# Minibinder swaps against a DUF2591 family protein

The target is a DUF2591 family protein from the Klebsiella/Raoultella group.

Target sequence: MTIYDLSEFDINKRLANLLGLEVQEIDNTRSTGMTAWYHHHFPHTVWVTDRETPWRQFCATRTWEDIGPTITRLQISLSPESHDGREGTENSERWMANVYYSGGEEFTTQYVERPELAASLAALIALSGTEFIK

Starting binder: SRLTREERELLIRAVNRMNDRIEELEAEGSPEALNEAIMYGMAAGLLRQLLRSGEGPIPEKLQEDIRDFLAQ

Predicted complex (target, then binder):
């Protein structure tokens, strides 16, 4: 299994735990009535606290608020996909992340659809080591 | 077809009740309550969009769910 096989839910859950946060998962696929009308958009959510703040939804793969401190802590670099100067290149919105970790090892993500996602994948590797096929 | 006056009034009542429920859930503050508040926020958003569009009739299943919610 590679890190690219993980769902965003799995990435966020793993990161929250690796960051030492208290974690609760909510499975929304069993919602009924009016609350069931949205569950196909949010089948699972990750909630966190550091015990000193109210519970909040954790979504490092999509929000700077949730991944930003980790980017700083791990010194993750982010790079947009290069252009050769041609207008309308189809991958201009894609990003990759690079991180050095554990004794100077280096990991570079594939280009993915958001910089927050790229940073989250890099953080996952840096914090969990070589548990995944890169 | 357009929303009837009765349908529009039903939607407004549901949105208002959902907003009240959201306030209660946010005051509770547990992850379960906060997650449920998000769910009602999105449901209210759906209903507001129907009101803005004015397109009817309200799907039968949705109307049933709204009436069940209001009966609580």
């Amino acid at each position: 299994m590679t890190i690219y096989d993980l769902s965003e839910f799995d990435i966020n859950k793993r990161l929250a735990n690796l960051l030492g946060l208290e974690v609760q998962e909510i499975d929304n696929t069993r919602s009924t009535g009016m609350t069931a009308w949205y569950h196909h958009h949010f089948p699972h959510t990750v909630w966190v606290t550091d015990r000193e703040t109210p519970w909040r939804q954790f979504c490092a793969t999509r929000t700077w608020e949730d991944i930003g401190p980790t980017i700083t802590r791990l010194q993750i670099s982010l790079s947009p996909e290069s252009h050769d100067g041609r207008e309308g290149t189809e991958n201009s919105e894609r990003w990759m992340a690079n991180v050095y970790y554990s004794g100077g090892e280096e990991f570079t993500t594939q280009y993915v659809e958001r910089p927050e996602l790229a940073a989250s994948l890099a953080a996952l590797i840096a914090l969990s080591g070589t548990e995944f096929i890169k | 077809s357009r929303l009837t006056r009765e349908e529009r009034e039903l939607l407004i009542r549901a949105v208002n009740r959902m907003n009240d429920r959201i306030e209660e859930l946010e005051a509770e503050g547990s992850p379960e309550a906060l997650n449920e508040a998000i769910m009602y926020g999105m449901a209210a958003g759906l209903l507001r969009q129907l009101l803005r569009s004015g397109e009817g009739p309200i799907p039968e299943k949705l109307q049933e769910d709204i009436r069940d919610f209001l009966a609580q």

All structures and effects on binding described here are computed predictions, not laboratory measurements.

## Pro31→His + Leu46→Tyr

In binder helix 2, Pro31 rests against target Gln24, Trp47 and Trp55, while Leu46 grazes target Trp37. The variant is predicted to bind far worse than the starting baseline. It has no reliable pose; either larger ring might crowd the neighboring tryptophans.

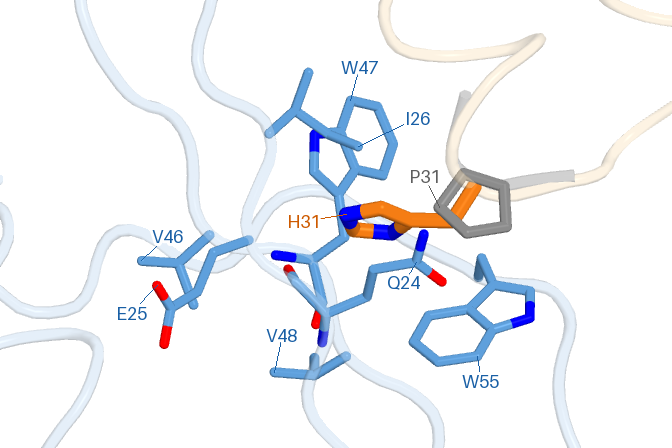
Pro31→His laid onto the baseline pose near target Gln24, Trp47 and Trp55, with the old side chain gray, the new one orange and target residues blue. These views use one predicted model apiece and draw its polar contacts as dashes; a bond that most other predictions lack is treated as absent in the text.

## Asn35→Tyr + Ala43→Ile

Binder Asn35 lies on target Ile26 and Trp47 and hydrogen-bonds to Asn28 and Thr45; binder Ala43 just reaches target Met34. Computed binding goes down sharply. No dependable pose emerges, perhaps because one or both sites lack room for the added bulk.

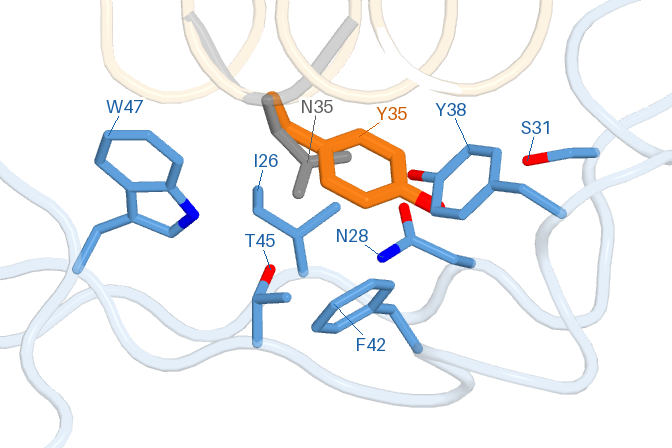
Asn35→Tyr laid onto the baseline pose near target Ile26, Asn28, Thr45 and Trp47.

## Glu32→Thr

Binder Glu32 hydrogen-bonds to target Gln24 and leans on Ile26. Predicted binding is about unchanged, so the baseline stays. Threonine loses the bond and only brushes Ile26, while binder Met39 picks up target Asn28. The Gln24 bond seems dispensable.

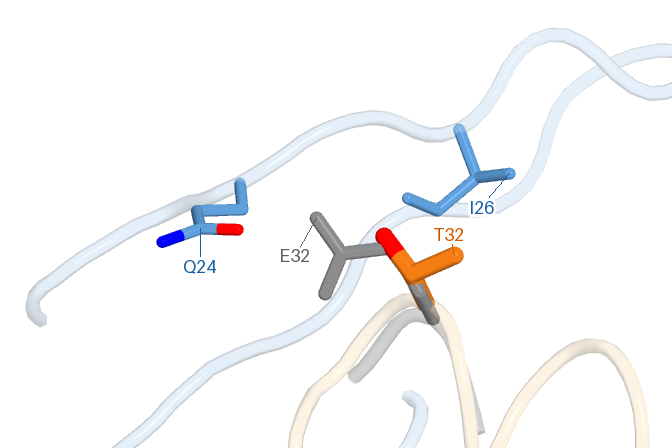
Glu32→Thr beside target Gln24 and Ile26.

## Leu34→Phe + Met39→Phe

Binder Leu34 sits against target Trp47 and Trp55, and binder Met39 against target Thr35. The pair is expected to hurt greatly. The binder cannot be placed with confidence, so a poor fit of either rigid ring is only a guess.

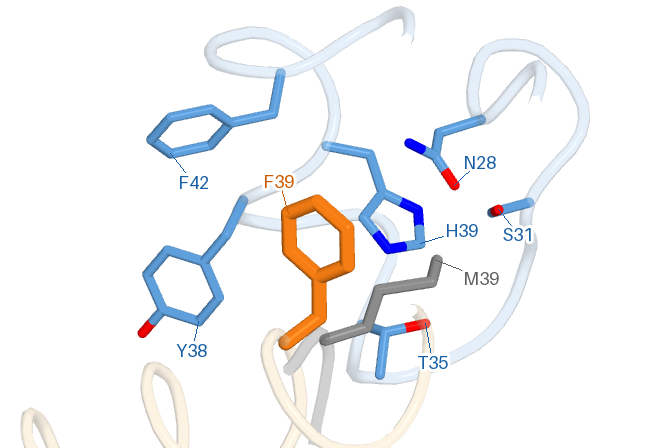
Met39→Phe near target Asn28, Thr35, Tyr38 and His39.

## Ile38→Gln + Met42→Phe

Binder Ile38 touches target Trp47, and binder Met42 touches target Tyr38 and Phe42. This variant is predicted to bind better and becomes the baseline. Gln38 hydrogen-bonds to target Tyr38 and Gln57, and the new phenylalanine nestles among target Trp37, Tyr38 and His41. The polar bonds, the aromatic packing or both could account for the gain.

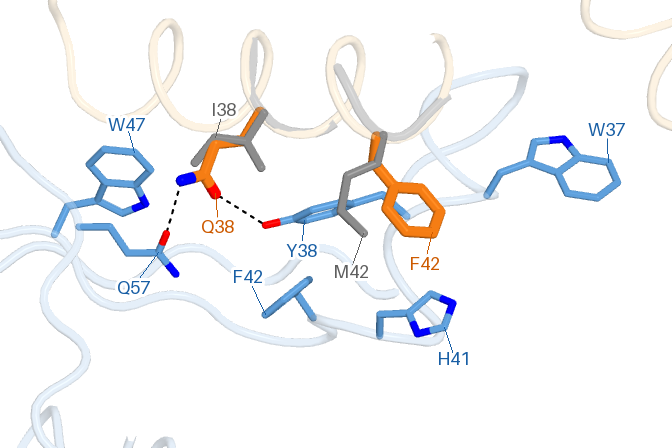
Ile38→Gln + Met42→Phe among target Trp37, Tyr38, His41, Phe42, Trp47 and Gln57.

## Met18→Leu

Met18, in binder helix 1, contacts target Met34. The swap is computed to be favorable and is carried forward. Leucine itself only skims Met34, but binder Tyr40 now meets that residue. The shorter side chain may let its neighbors settle around the target methionine.

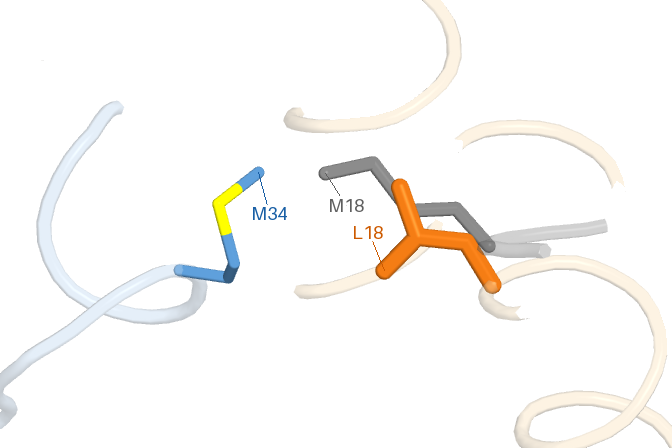
Met18→Leu beside target Met34.

## Pro31→Glu + Phe42→Glu

Binder Pro31 contacts target Gln24, Trp47 and Trp55, and binder Phe42 now lies against target Tyr38 and Phe42. Computed binding falls steeply, with no trustworthy pose. Both swaps put a charge against aromatic surface, where shedding water is probably costly.

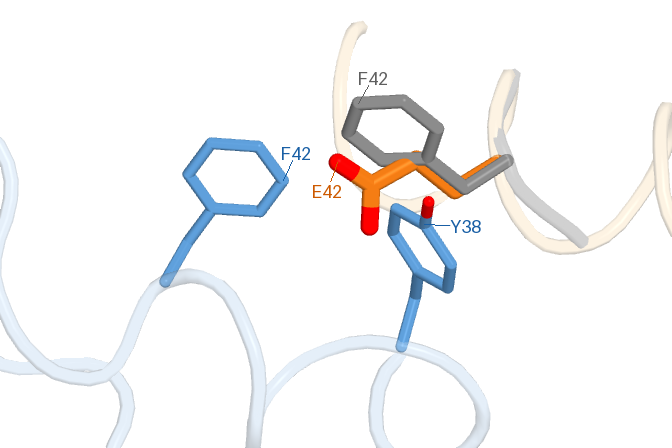
Phe42→Glu laid onto the baseline pose beside target Tyr38 and Phe42.

## Leu46→Val

In the baseline, binder Leu46 presses on target Trp37. The swap is expected to hurt. Valine makes no lasting target contact, and binder Leu62 loses target Met34. The shorter side chain apparently cannot reach the tryptophan.

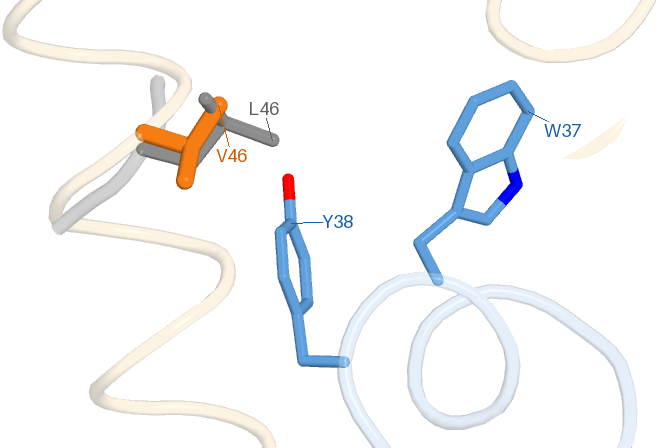
Leu46→Val near target Trp37 and Tyr38.

## Asn16→Glu + Leu50→Met + Lys61→Tyr

Binder Asn16 and Leu50 have no consistent target contact, while Lys61, in helix 3, rests on target Trp37. Computed binding goes up, and all three swaps enter the baseline.

None of the new side chains steadily touches the target. Elsewhere, binder Leu18, Met39 and Ala43 gain packing against target Met34, His39 and Trp37, respectively, while binder Leu62 loses Met34. The benefit looks indirect, and the contacts do not reveal which swap supplies it.

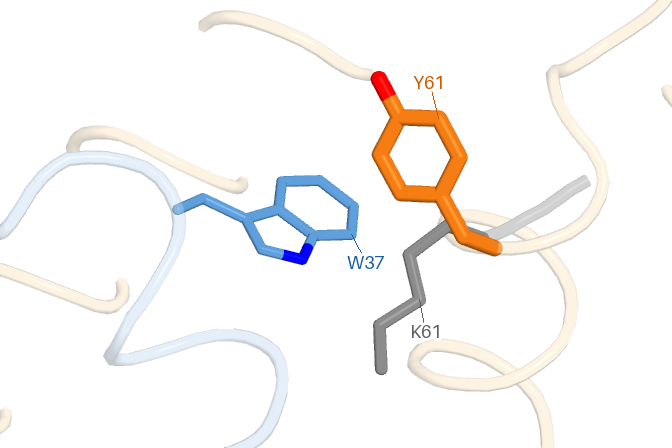
Lys61→Tyr near target Trp37.

## Gln38→Leu + Met39→Gln + Phe42→Glu

Binder Gln38 now only grazes target Thr45, Trp47 and Gln57. Binder Met39 spans target Asn28, Thr35, Tyr38 and His39, and binder Phe42 meets target Tyr38 and Phe42. The combination is computed to be unfavorable.

Leu38 and Glu42 keep their predecessors' partners. Gln39 hydrogen-bonds to target Asn28, Ser31 and the Thr35 backbone, but leaves Tyr38 and His39. The new bonds may not repay the lost packing or the charge beside aromatic rings.

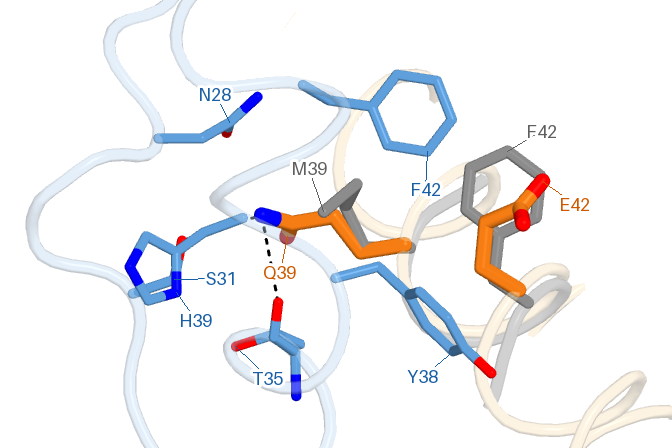
Met39→Gln + Phe42→Glu near target Asn28, Ser31, Thr35, Tyr38 and Phe42.

## Tyr40→Asn

Binder Tyr40 covers target Met34 and Thr35. The variant is predicted to bind much worse. Asparagine keeps only Thr35, and binder Met39 loses target Asn28, Tyr38 and His39 while gaining target Phe42. Binder Asp65 also picks up Met34. The tyrosine ring likely both shields Met34 and steadies this stretch of helix against the target.

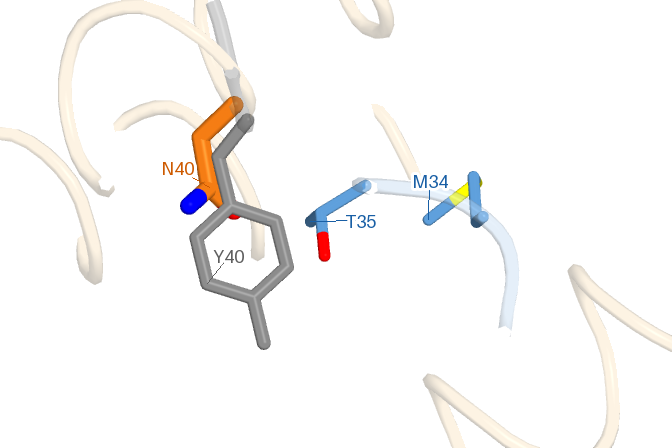
Tyr40→Asn beside target Met34 and Thr35.

## Leu18→Arg + Leu46→Ile

Binder Leu18 touches target Met34, and binder Leu46 touches target Trp37. Together the swaps are expected to hurt badly. Ile46 still reaches Trp37, but Arg18 has no stable partner on the target. Binder Ile66 loses Met34, and binder Met39 loses target Asn28 and His39. A charge in the nonpolar cluster around Met34 is a plausible cause, though isoleucine's branching could also contribute.

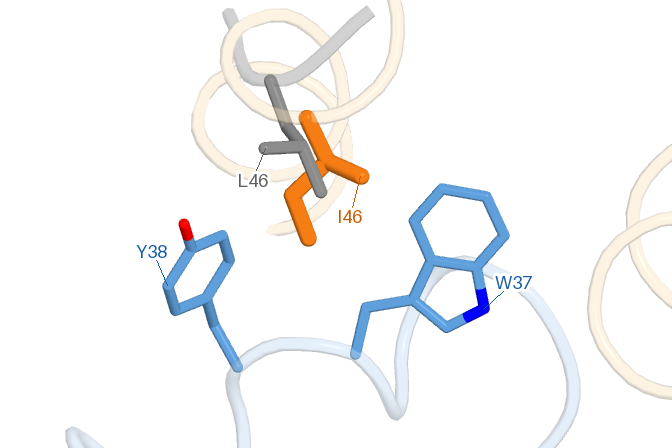
Leu46→Ile near target Trp37 and Tyr38.

## Met39→Gln + Leu62→His

Binder Met39 lies across target Asn28, Thr35, Tyr38 and His39, and binder Leu62 abuts target Trp37. Computed binding goes down. His62 retains Trp37, whereas Gln39 keeps only Thr35. Both Gln39 variants lose aromatic contacts, which suggests methionine suits the site, although neither tests that swap alone.

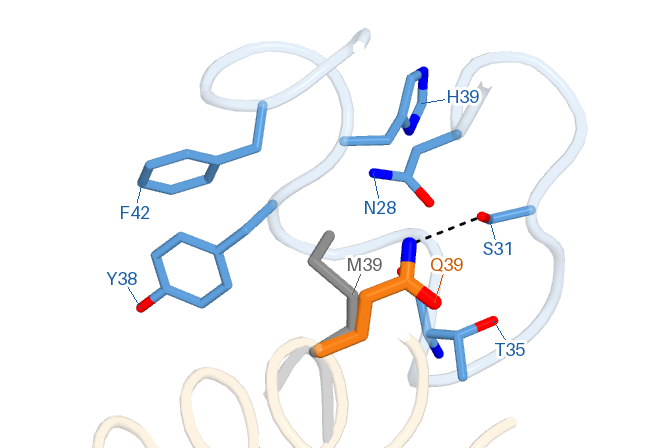
Met39→Gln near target Asn28, Thr35, Tyr38 and His39.

## Asp65→Gln

Asp65, in binder helix 3, sits against target Gly33 and Trp37 and hydrogen-bonds to the latter. The swap is computed to be strongly unfavorable.

Glutamine keeps the bond and Gly33 but no longer packs against Trp37. Binder Glu32, Met39 and Tyr40 lose target Ile26, His39 and Met34, respectively, although binder Gln38 and Phe42 gain contacts. The longer side chain may shift the whole binder, and the lost charge may matter too.

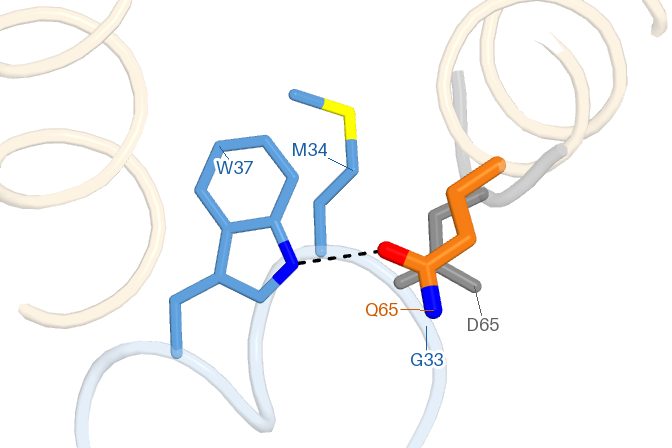
Asp65→Gln beside target Gly33, Met34 and Trp37.

## Asn35→Ala

Binder Asn35 hydrogen-bonds to target Asn28 and Thr45 and contacts Ile26 and Trp47. Computed binding holds about level, and the baseline keeps asparagine. Alanine drops both bonds but preserves the packing, and binder Pro31 gains target Ile26. Considering the earlier tyrosine variant too, compact size may matter more here than hydrogen bonding.

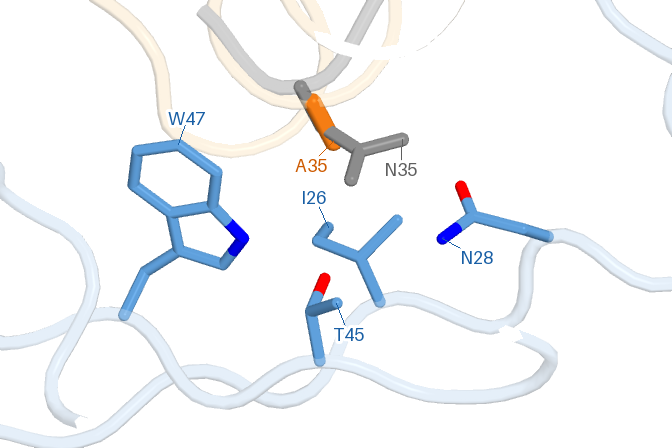
Asn35→Ala among target Ile26, Asn28, Thr45 and Trp47.

## Glu32→Ser

Binder Glu32 now contacts only target Ile26. The swap is expected to make little difference and is not kept. Serine scarcely reaches Ile26, so, as with threonine, this contact appears to contribute little.

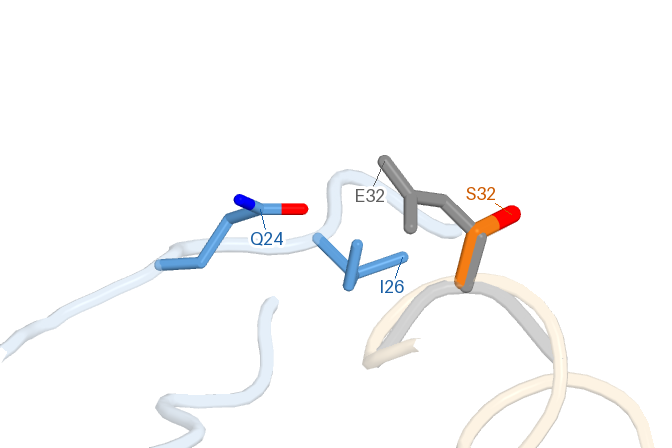
Glu32→Ser beside target Gln24 and Ile26.

## The resulting design

The best design carries Asn16→Glu + Met18→Leu + Ile38→Gln + Met42→Phe + Leu50→Met + Lys61→Tyr. It is predicted to bind far better than the start, with a confidently modelled interface.

Final binder: SRLTREERELLIRAVERLNDRIEELEAEGSPEALNEAQMYGFAAGLLRQMLRSGEGPIPEYLQEDIRDFLAQ

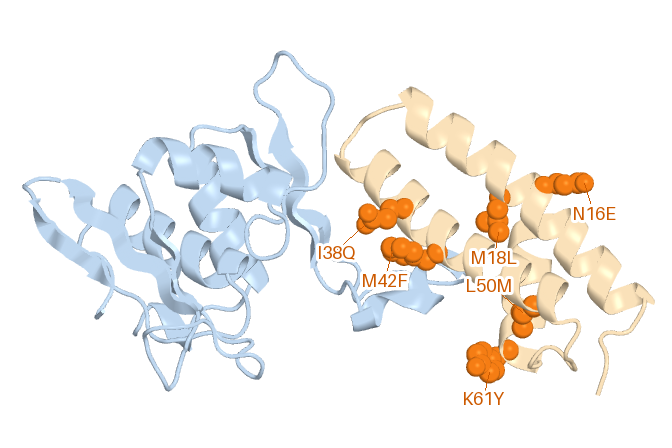
The final complex, with the target pale blue, the binder pale orange and side chains that differ from the start as orange spheres.

## What this target wants from a binder

The predictions favor nonpolar packing around target Met34 and Trp37. Binder Leu18, Tyr40, Ala43, Ile66 and Phe69 surround the methionine, while binder Ala43, Leu46, Leu47, Leu62, Asp65 and Ile66 meet the tryptophan. Single swaps support leucine over methionine at 18, a large ring at 40, leucine's reach at 46 and a short, hydrogen-bonding aspartate at 65.

Along helix 2, the predictions favor binder Pro31 and Leu34 against target Trp47 and Trp55, and a flexible Met39 and aromatic Phe42 against target Tyr38, with binder Gln38 alongside. That evidence comes from combined swaps, as does the seemingly indirect benefit of the Glu16, Met50 and Tyr61 set. Binder position 32 tolerates small polar residues and 35 tolerates alanine, so their hydrogen bonds appear optional.

The predictions disfavor shrinking binder residues 40 or 46, or lengthening 65 to glutamine. Less certainly, they argue against charges at 18, 31 or 42, glutamine at 39 and bulky rings at 31, 34 or 35.